User: The target is the coat protein from Fiersviridae: MATVTSLVVNDGQATPVAHTFLPAKTTADYALFEDRVSGIYMGFNKWSVLVKRPDQRDADRNARGRNILITQTLEFPQLEIISGTTASGYVAAPSVAFRPQVEVRWKLPEQCTQQNRADLHALLTGHLTHASNKAVIVSLDMFY
The starting nanobody, numbered sequentially, is: EVQLVESGGGLVQAGGSLRLSCVASGITLINASMAWYRQPPGNERDWVATIYKDNLYYADSVKGRFTVSRDNAKNTLYLQMNSLEPEDTATYYCWDYYRRIWGQGTLVTVSS

Predicted complex (target, then binder):
């Protein structure tokens, strides 16, 4: 049985820092990876992938409308920043200040070829990295 | 004023060991979330290890070879690096997660 390896991705800092997402749970249809840099469970960054295949019973009704559903989720919790820590070392208990997240949902008809899925992935990646689309997310600058 | 100062880097033969230190001033480390990063030449800073209380986490590439620890009396974070490989050559930084403060770094060179 092959060991699932870590996923390494850069953040968006001016000088990028690499984040290592360690495998935490893997089943036939679900994988969870954790970036554990905080050392605190509530502060782990999380990447997960869930695959749902059509129900066996639905095969008899309408195979053309059946989809493989893939959900990818990135959670990026931001822990409360502790300022004014005294020389005594008192630190309040950790807490989550806010938790940005993103879900990518794929609706992949069973009729898709491997090339169909490859093209869809490439087009999505291209749109996410396009400067105009990036500006919507990062700068909250809508299209004119 | 908060500062983190790394030391203990140097030249070592492959298979050797080094212990890096990170001395904190202006804070205490007892309840801090502290990490070691490394920046290989020409590459980004990569996460190596994290310590928070009894929680210890390591990157796959160093697990079993490196050990992070803390001495509260000396207010010092340590990284014990054993079985060093040329790929471990990098500038090593300590980092305070909560305060987002980096040290200046200490260079480790592992020769074959």
């Amino acid at each position: 049985m092959a060991t699932v390896t870590s996923l390494v991705v850069n953040d968006g800092q001016a000088t990028p820092v690499a984040h290592t997402f360690l495998p935490a749970k893997t089943t036939a249809d679900y994988a969870l990876f954790e970036d554990r840099v905080s050392g605190i469970y509530m502060g782990f960054n999380k990447w997960s992938v869930l695959v749902k295949r059509p129900d066996q019973r639905d095969a008899d009704r309408n195979a053309r409308g059946r989809n493989i559903l893939i959900t990818q989720t990135l959670e990026f919790p931001q822990l409360e920043i502790i300022s004014g820590t005294t020389a005594s070392g008192y630190v309040a208990a950790p807490s989550v200040a806010f938790r940005p997240q993103v879900e990518v949902r794929w609706k992949l008809p069973e009729q898709c070829t491997q090339q169909n899925r490859a093209d869809l992935h490439a087009l999505l990646t291209g749109h996410l990295t396009h400067a105009s689309n990036k500006a919507v997310i990062v700068s909250l600058d809508m299209f004119y | 004023e908060v500062q983190l100062v790394e030391s203990g880097g140097g030249l070592v033969q492959a298979g050797g060991s080094l212990r890096l230190s990170c001395v904190a001033s202006g804070i205490t480390l007892i309840n801090a979330s502290m990490a070691w990063y490394r920046q290989p030449p020409g590459n980004e800073r990569d996460w190596v290890a994290t310590i928070y209380k009894d929680n210890l986490y390591y990157a796959d590439s160093v697990k079993g070879r490196f050990t992070v620890s803390r001495d509260n009396a000396k207010n010092t974070l340590y990284l014990q690096m054993n079985s060093l490989e040329p790929e471990d050559t990098a500038t090593y930084y300590c980092w305070d997660y909560y305060r987002r403060i980096w040290g200046q770094g200490t260079l480790v060179t592992v020769s074959s």

Model: Every structure and outcome here is computed rather than measured.

User: What do N31D, K53L and L56I do in the first round?

Model: The ranking is about unchanged, so the starting design remains the template. In CDR1, Asp31 only grazes the target's Val91, which Asn31 packs against, while the binder's Tyr52 picks up the target's Pro94. CDR2 positions 53 and 56 make no steady contact before or after.

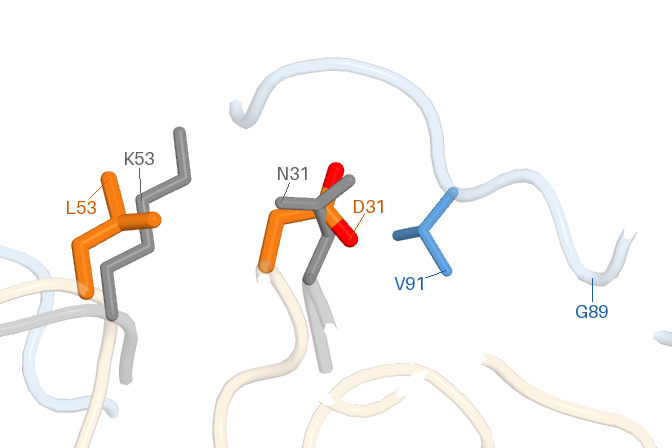
N31D and K53L are shown with target Gly89 and Val91, old side chains gray, new ones orange and target residues blue. Throughout, dashed lines are the polar contacts of just the one model drawn; the text goes by what most predictions agree on, which may be fewer bonds.

User: What about N31S, S33G and Y58L?

Model: This variant ranks far lower, with no reliable pose. CDR1's Ser33 hydrogen-bonds to the target's Ser38 backbone, and glycine lacks the hydroxyl for that. This may matter more than CDR2's Tyr58, which merely brushes target Leu22.

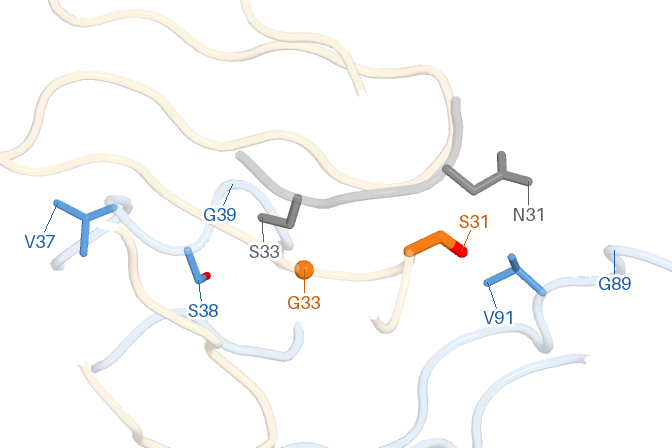
S33G and N31S appear with target Ser38 and Val91.

User: And I30W, T50G and Y97L?

Model: They are predicted to be very damaging, and no convincing complex emerges. In the template, CDR2's Thr50 packs against target Val37 and hydrogen-bonds to its backbone, while CDR3's Tyr97 lies against target Ser38 and Leu79. Smaller side chains plausibly weaken both patches. CDR1's Ile30 has no steady partner.

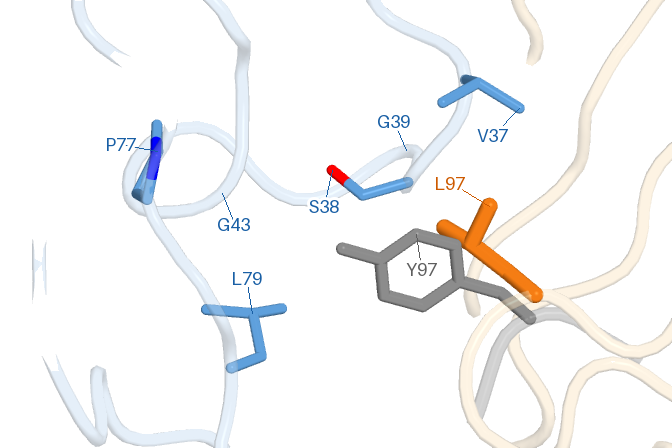
Y97L is overlaid on the earlier pose, with target Ser38 and Leu79.

User: How do T28I, Y57D and Y98W fare?

Model: They are expected to hurt. In CDR3, Trp98 keeps the tyrosine's contacts with target Ile40 and Leu79 and adds Glu80, Ile81 and Pro94. In CDR2, Asp57 forms a salt bridge with target Arg36 but loses the tyrosine's packing on Gly39 and Phe44. CDR1 position 28 stays uninvolved. The added contacts don't explain the drop.

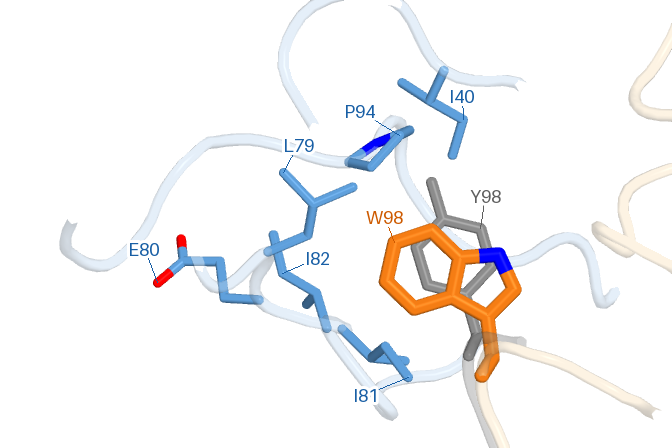
Y98W appears with target Ile40, Leu79, Ile81 and Pro94.

User: What happens with N31D, M34I and Y98F?

Model: The design ranks higher and becomes the template. Phe98 retains target Ile40 and Leu79 and gains Ile81 and Pro94, so shedding the hydroxyl may suit this hydrophobic patch. Asp31 again only grazes target Val91, and CDR1 position 34 has no steady contact either way. No replacement can claim the gain alone.

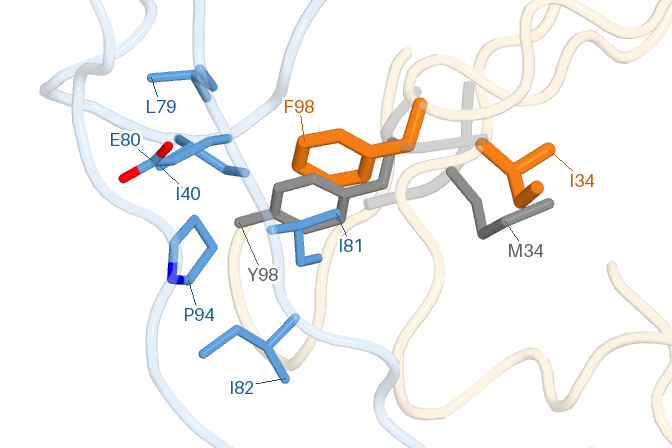
Y98F and M34I appear with target Ile40, Leu79, Ile81 and Pro94.

User: And T28Q, D31M and A35Y?

Model: These CDR1 replacements are expected to hurt badly, leaving the pose uncertain. The original residues make little or no contact. Ala35 sits just within reach of target Val37, so a tyrosine might crowd that spot.

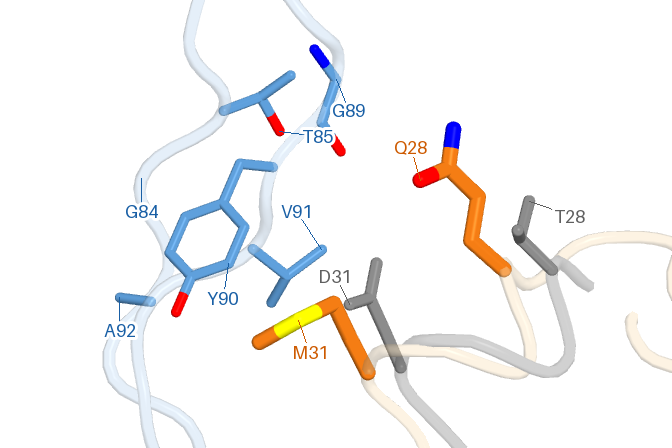
D31M and T28Q appear with target Val91 and Ala92.

User: What about T50H, Y52M and F98Y?

Model: The result ranks far lower and has no trustworthy pose. It gives up Thr50's hydrogen bond and the CDR2 ring of Tyr52, which rests on target Gly39, Ile40 and Pro94. The starting design accommodates Tyr98, so the other replacements are likelier culprits.

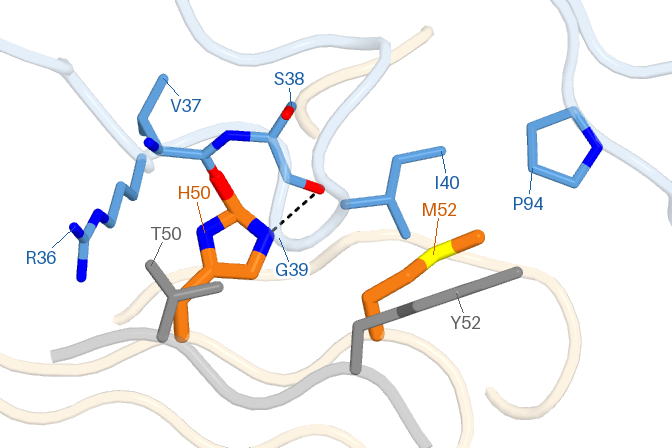
Y52M and T50H appear with target Val37, Ile40 and Pro94.

User: How about Y52W, Y57L and Y97W?

Model: This set is predicted to be advantageous and becomes the template. Trp52 keeps target Ile40 and Pro94 but not Gly39, Leu57 keeps only Gly39, and Trp97 holds Val37 and Ser38 while releasing Leu79.

The pose shifts too. Framework Arg45 gains packing on target Thr15 and Val17, plus a backbone hydrogen bond with Pro16. The binder's Tyr37 and Thr50 stop packing on target Val37, and its Trp47 leaves target Leu22. The benefit may come from this overall reseating.

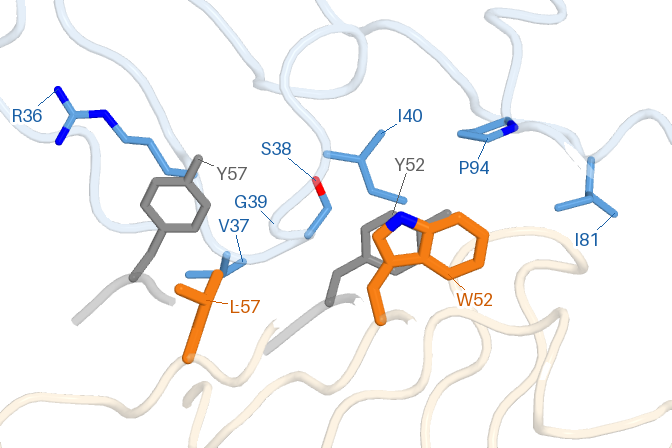
Y52W and Y57L appear with target Gly39, Ile40 and Pro94.

User: What do D31S, S33Y and F98G do?

Model: A large loss is predicted, with no dependable pose. Glycine removes the ring that now spans target Ile40, Leu79, Glu80, Ile81 and Pro94, and tyrosine is probably too bulky to reproduce Ser33's hydrogen bond. Asp31, now against target Ala92, also goes.

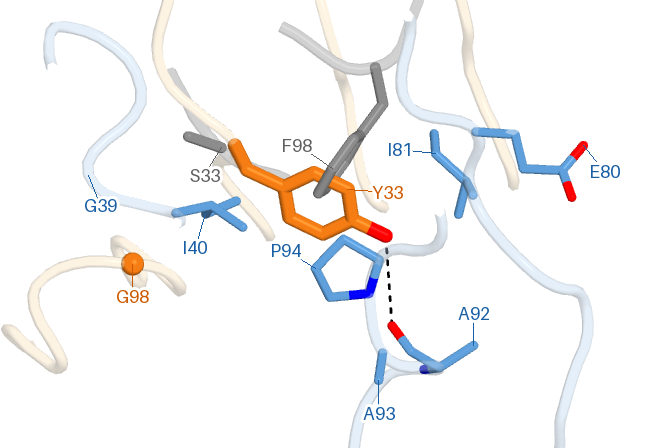
S33Y and F98G appear with target Ile40, Ile81 and Pro94.

User: And W97Y, F98V and R100H, all in CDR3?

Model: The variant ranks lower. Tyr97 keeps the tryptophan's partners, but the shorter Val98 misses target Ile40 and Pro94. Arg100 packs on target Gln78 and hydrogen-bonds to the Leu79 backbone, whereas His100 only hydrogen-bonds to Gln78. The binder's Ser33 gains target Ile40, but CDR2's Asn55 loses its bond to the target's Gly39 backbone.

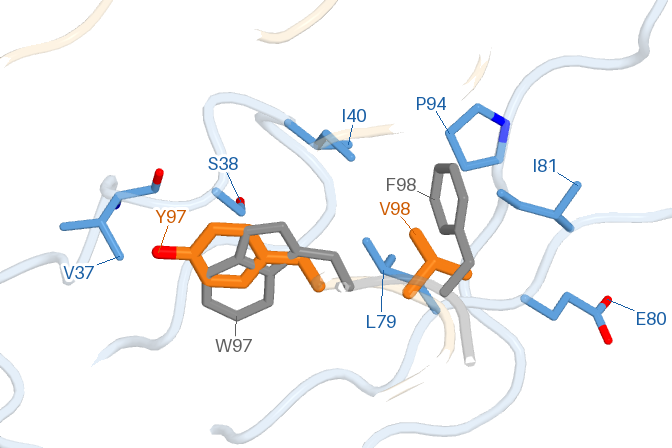
F98V and W97Y appear with target Val37, Ile40 and Leu79.

User: What about D31R, W97D and F98L?

Model: They are expected to hurt greatly, and no pose is convincing. Both CDR3 rings go, and Asp97 would put a charge beside the target's nonpolar Val37, which is probably costly. Position 31 also reverses charge next to target Ala92.

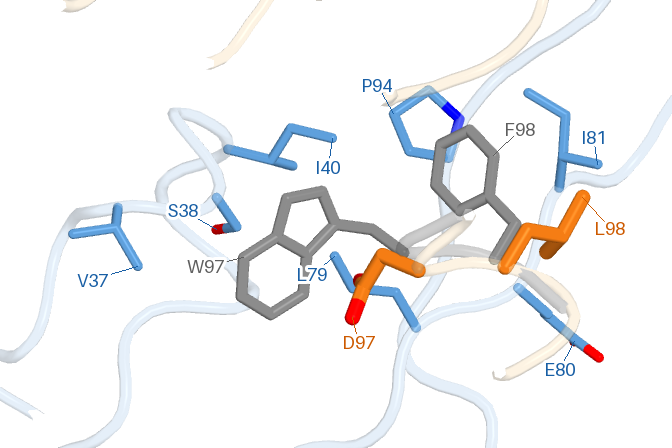
F98L and W97D are overlaid on the earlier pose, with target Val37 and Leu79.

User: How do S33N, T50I and R100L fare?

Model: They rank far lower, without a reliable complex. All three original residues hydrogen-bond to the target's backbone, at Ser38, Val37 and Leu79 respectively. Isoleucine and leucine have no polar side-chain groups, and asparagine's reach differs from serine's.

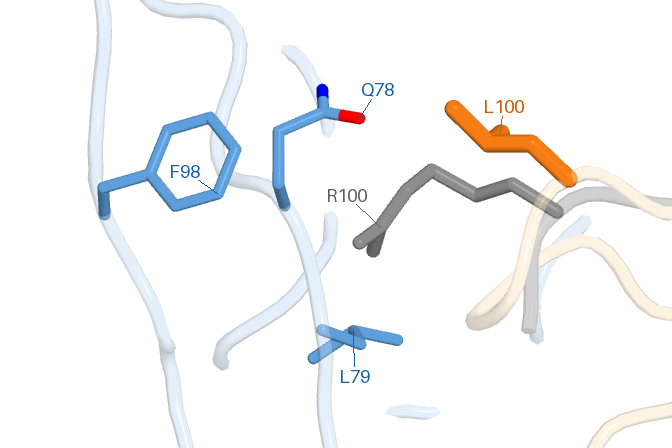
R100L is overlaid on the earlier pose, with target Gln78 and Leu79.

User: And D31Y, S33V and F98H?

Model: The combination is predicted to be highly damaging, with the pose unresolved. Val33 lacks serine's hydroxyl, and His98 offers a more polar ring to a largely hydrophobic patch. Tyr31's effect near target Ala92 cannot be separated out.

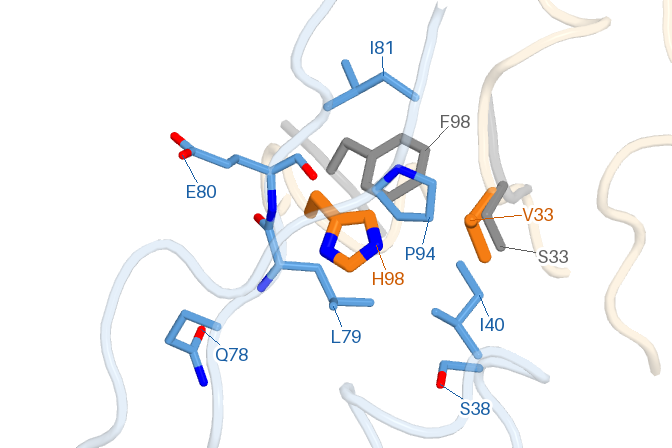
F98H and S33V are overlaid on the earlier pose, with target Ser38 and Ile81.

User: What happens with N55D, W97F and F98G?

Model: This design ranks far lower. Phe97 keeps target Val37 and Ser38, but Gly98 only skims Leu79, Glu80 and Ile81. Asp55 loses the bond to target Gly39, perhaps because aspartate cannot donate a hydrogen as asparagine does. The pose shifts, and Arg100 stops packing on target Gln78.

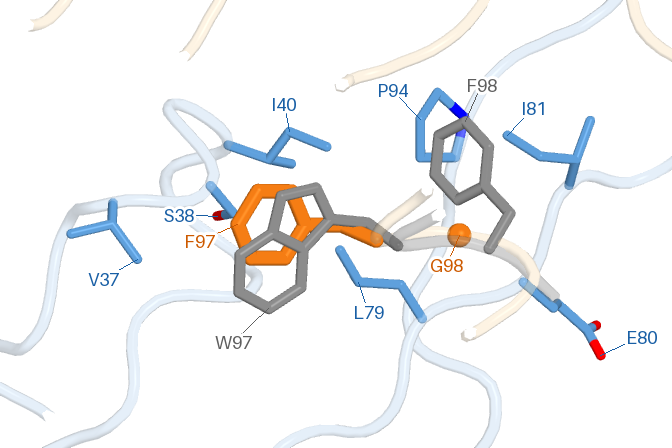
F98G and W97F appear with target Val37, Leu79 and Ile81.

User: What about S33A, W52Y and W97Y?

Model: They are expected to hurt substantially. Ala33 trades the hydrogen bond to target Ser38 for packing on Ile40. Tyr52 keeps the tryptophan's partners, and Tyr97 swaps target Val37 for Leu79. Some packing returns on target Val37 and Val91, but Arg100 comes off target Gln78 and framework Trp102 loses its bond to target Gln13. Both tyrosines appear in earlier templates, which casts suspicion on Ala33.

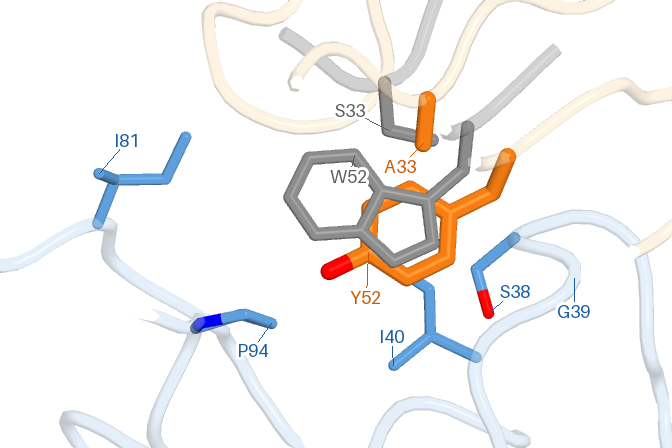
W52Y and S33A appear with target Ser38, Ile40 and Pro94.

User: And W52V, L57G and F98L?

Model: The ranking falls far lower, and the nanobody adopts a different pose. Val52 and Gly57 leave the target's Gly39 and Ile40 region and only brush residues such as Val91, while Leu98 moves to target Ser83. The smaller side chains apparently cannot hold the original arrangement.

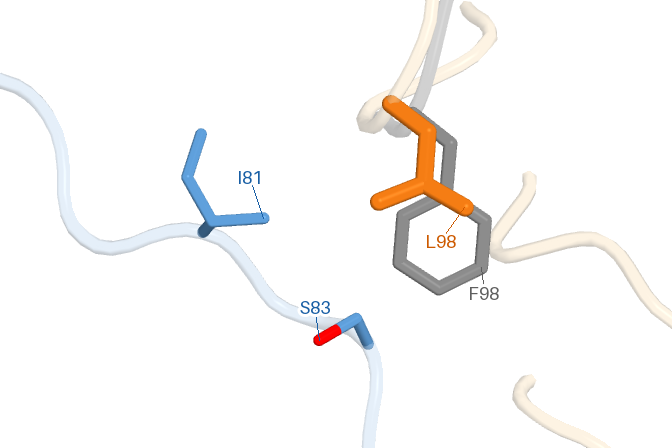
F98L appears with target Ile81 and Ser83, the old binder overlaid on the new pose.

User: How do T50E, W97H and F98R do?

Model: Severe damage is predicted, with no credible pose. Glu50 removes the hydroxyl that bonds to target Val37, His97 offers less packing surface, and Arg98 brings charge to the target's Ile40 and Leu79 patch.

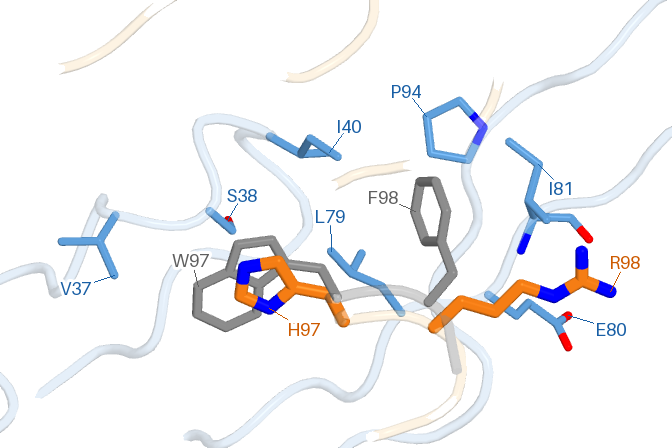
F98R and W97H are overlaid on the earlier pose, with target Val37, Ile40 and Leu79.

User: Which design is best overall?

Model: The round eight template ranks far higher than the start and has a confidently predicted interface. It carries N31D, M34I, Y52W, Y57L, Y97W and Y98F: EVQLVESGGGLVQAGGSLRLSCVASGITLIDASIAWYRQPPGNERDWVATIWKDNLLYADSVKGRFTVSRDNAKNTLYLQMNSLEPEDTATYYCWDWFRRIWGQGTLVTVSS

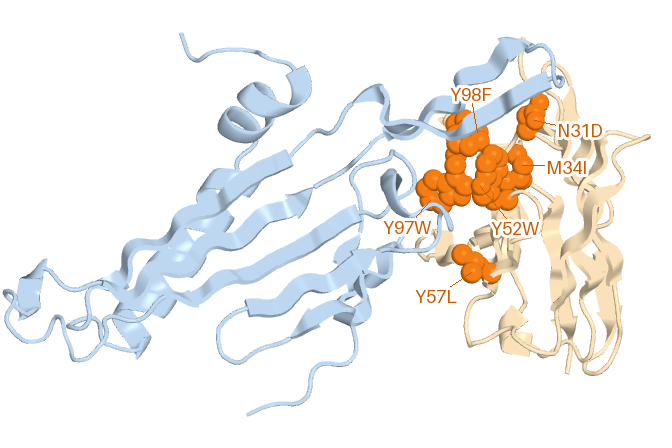
The final complex shows the target pale blue, the binder pale orange and changed side chains as orange spheres.

User: What does this target want from a binder?

Model: The predictions favor small hydroxyl side chains, Ser33 and Thr50, bonding to the target's backbone at Ser38 and Val37, supported by Asn55 at target Gly39 and Arg100 at target Leu79. They also favor large rings: Trp52 on target Ile40 and Pro94, Trp97 on Val37 and Ser38, and Phe98 across the hydrophobic patch around Leu79 and Ile81. The framework contributes too, with Arg45 pairing backbone to backbone with target Pro16 and Ala18.

Since replacements come in groups, individual roles are inferred. Still, the predictions argue against replacing Ser33 or Thr50, giving up the ring at 52, or putting small or charged side chains at 97 and 98.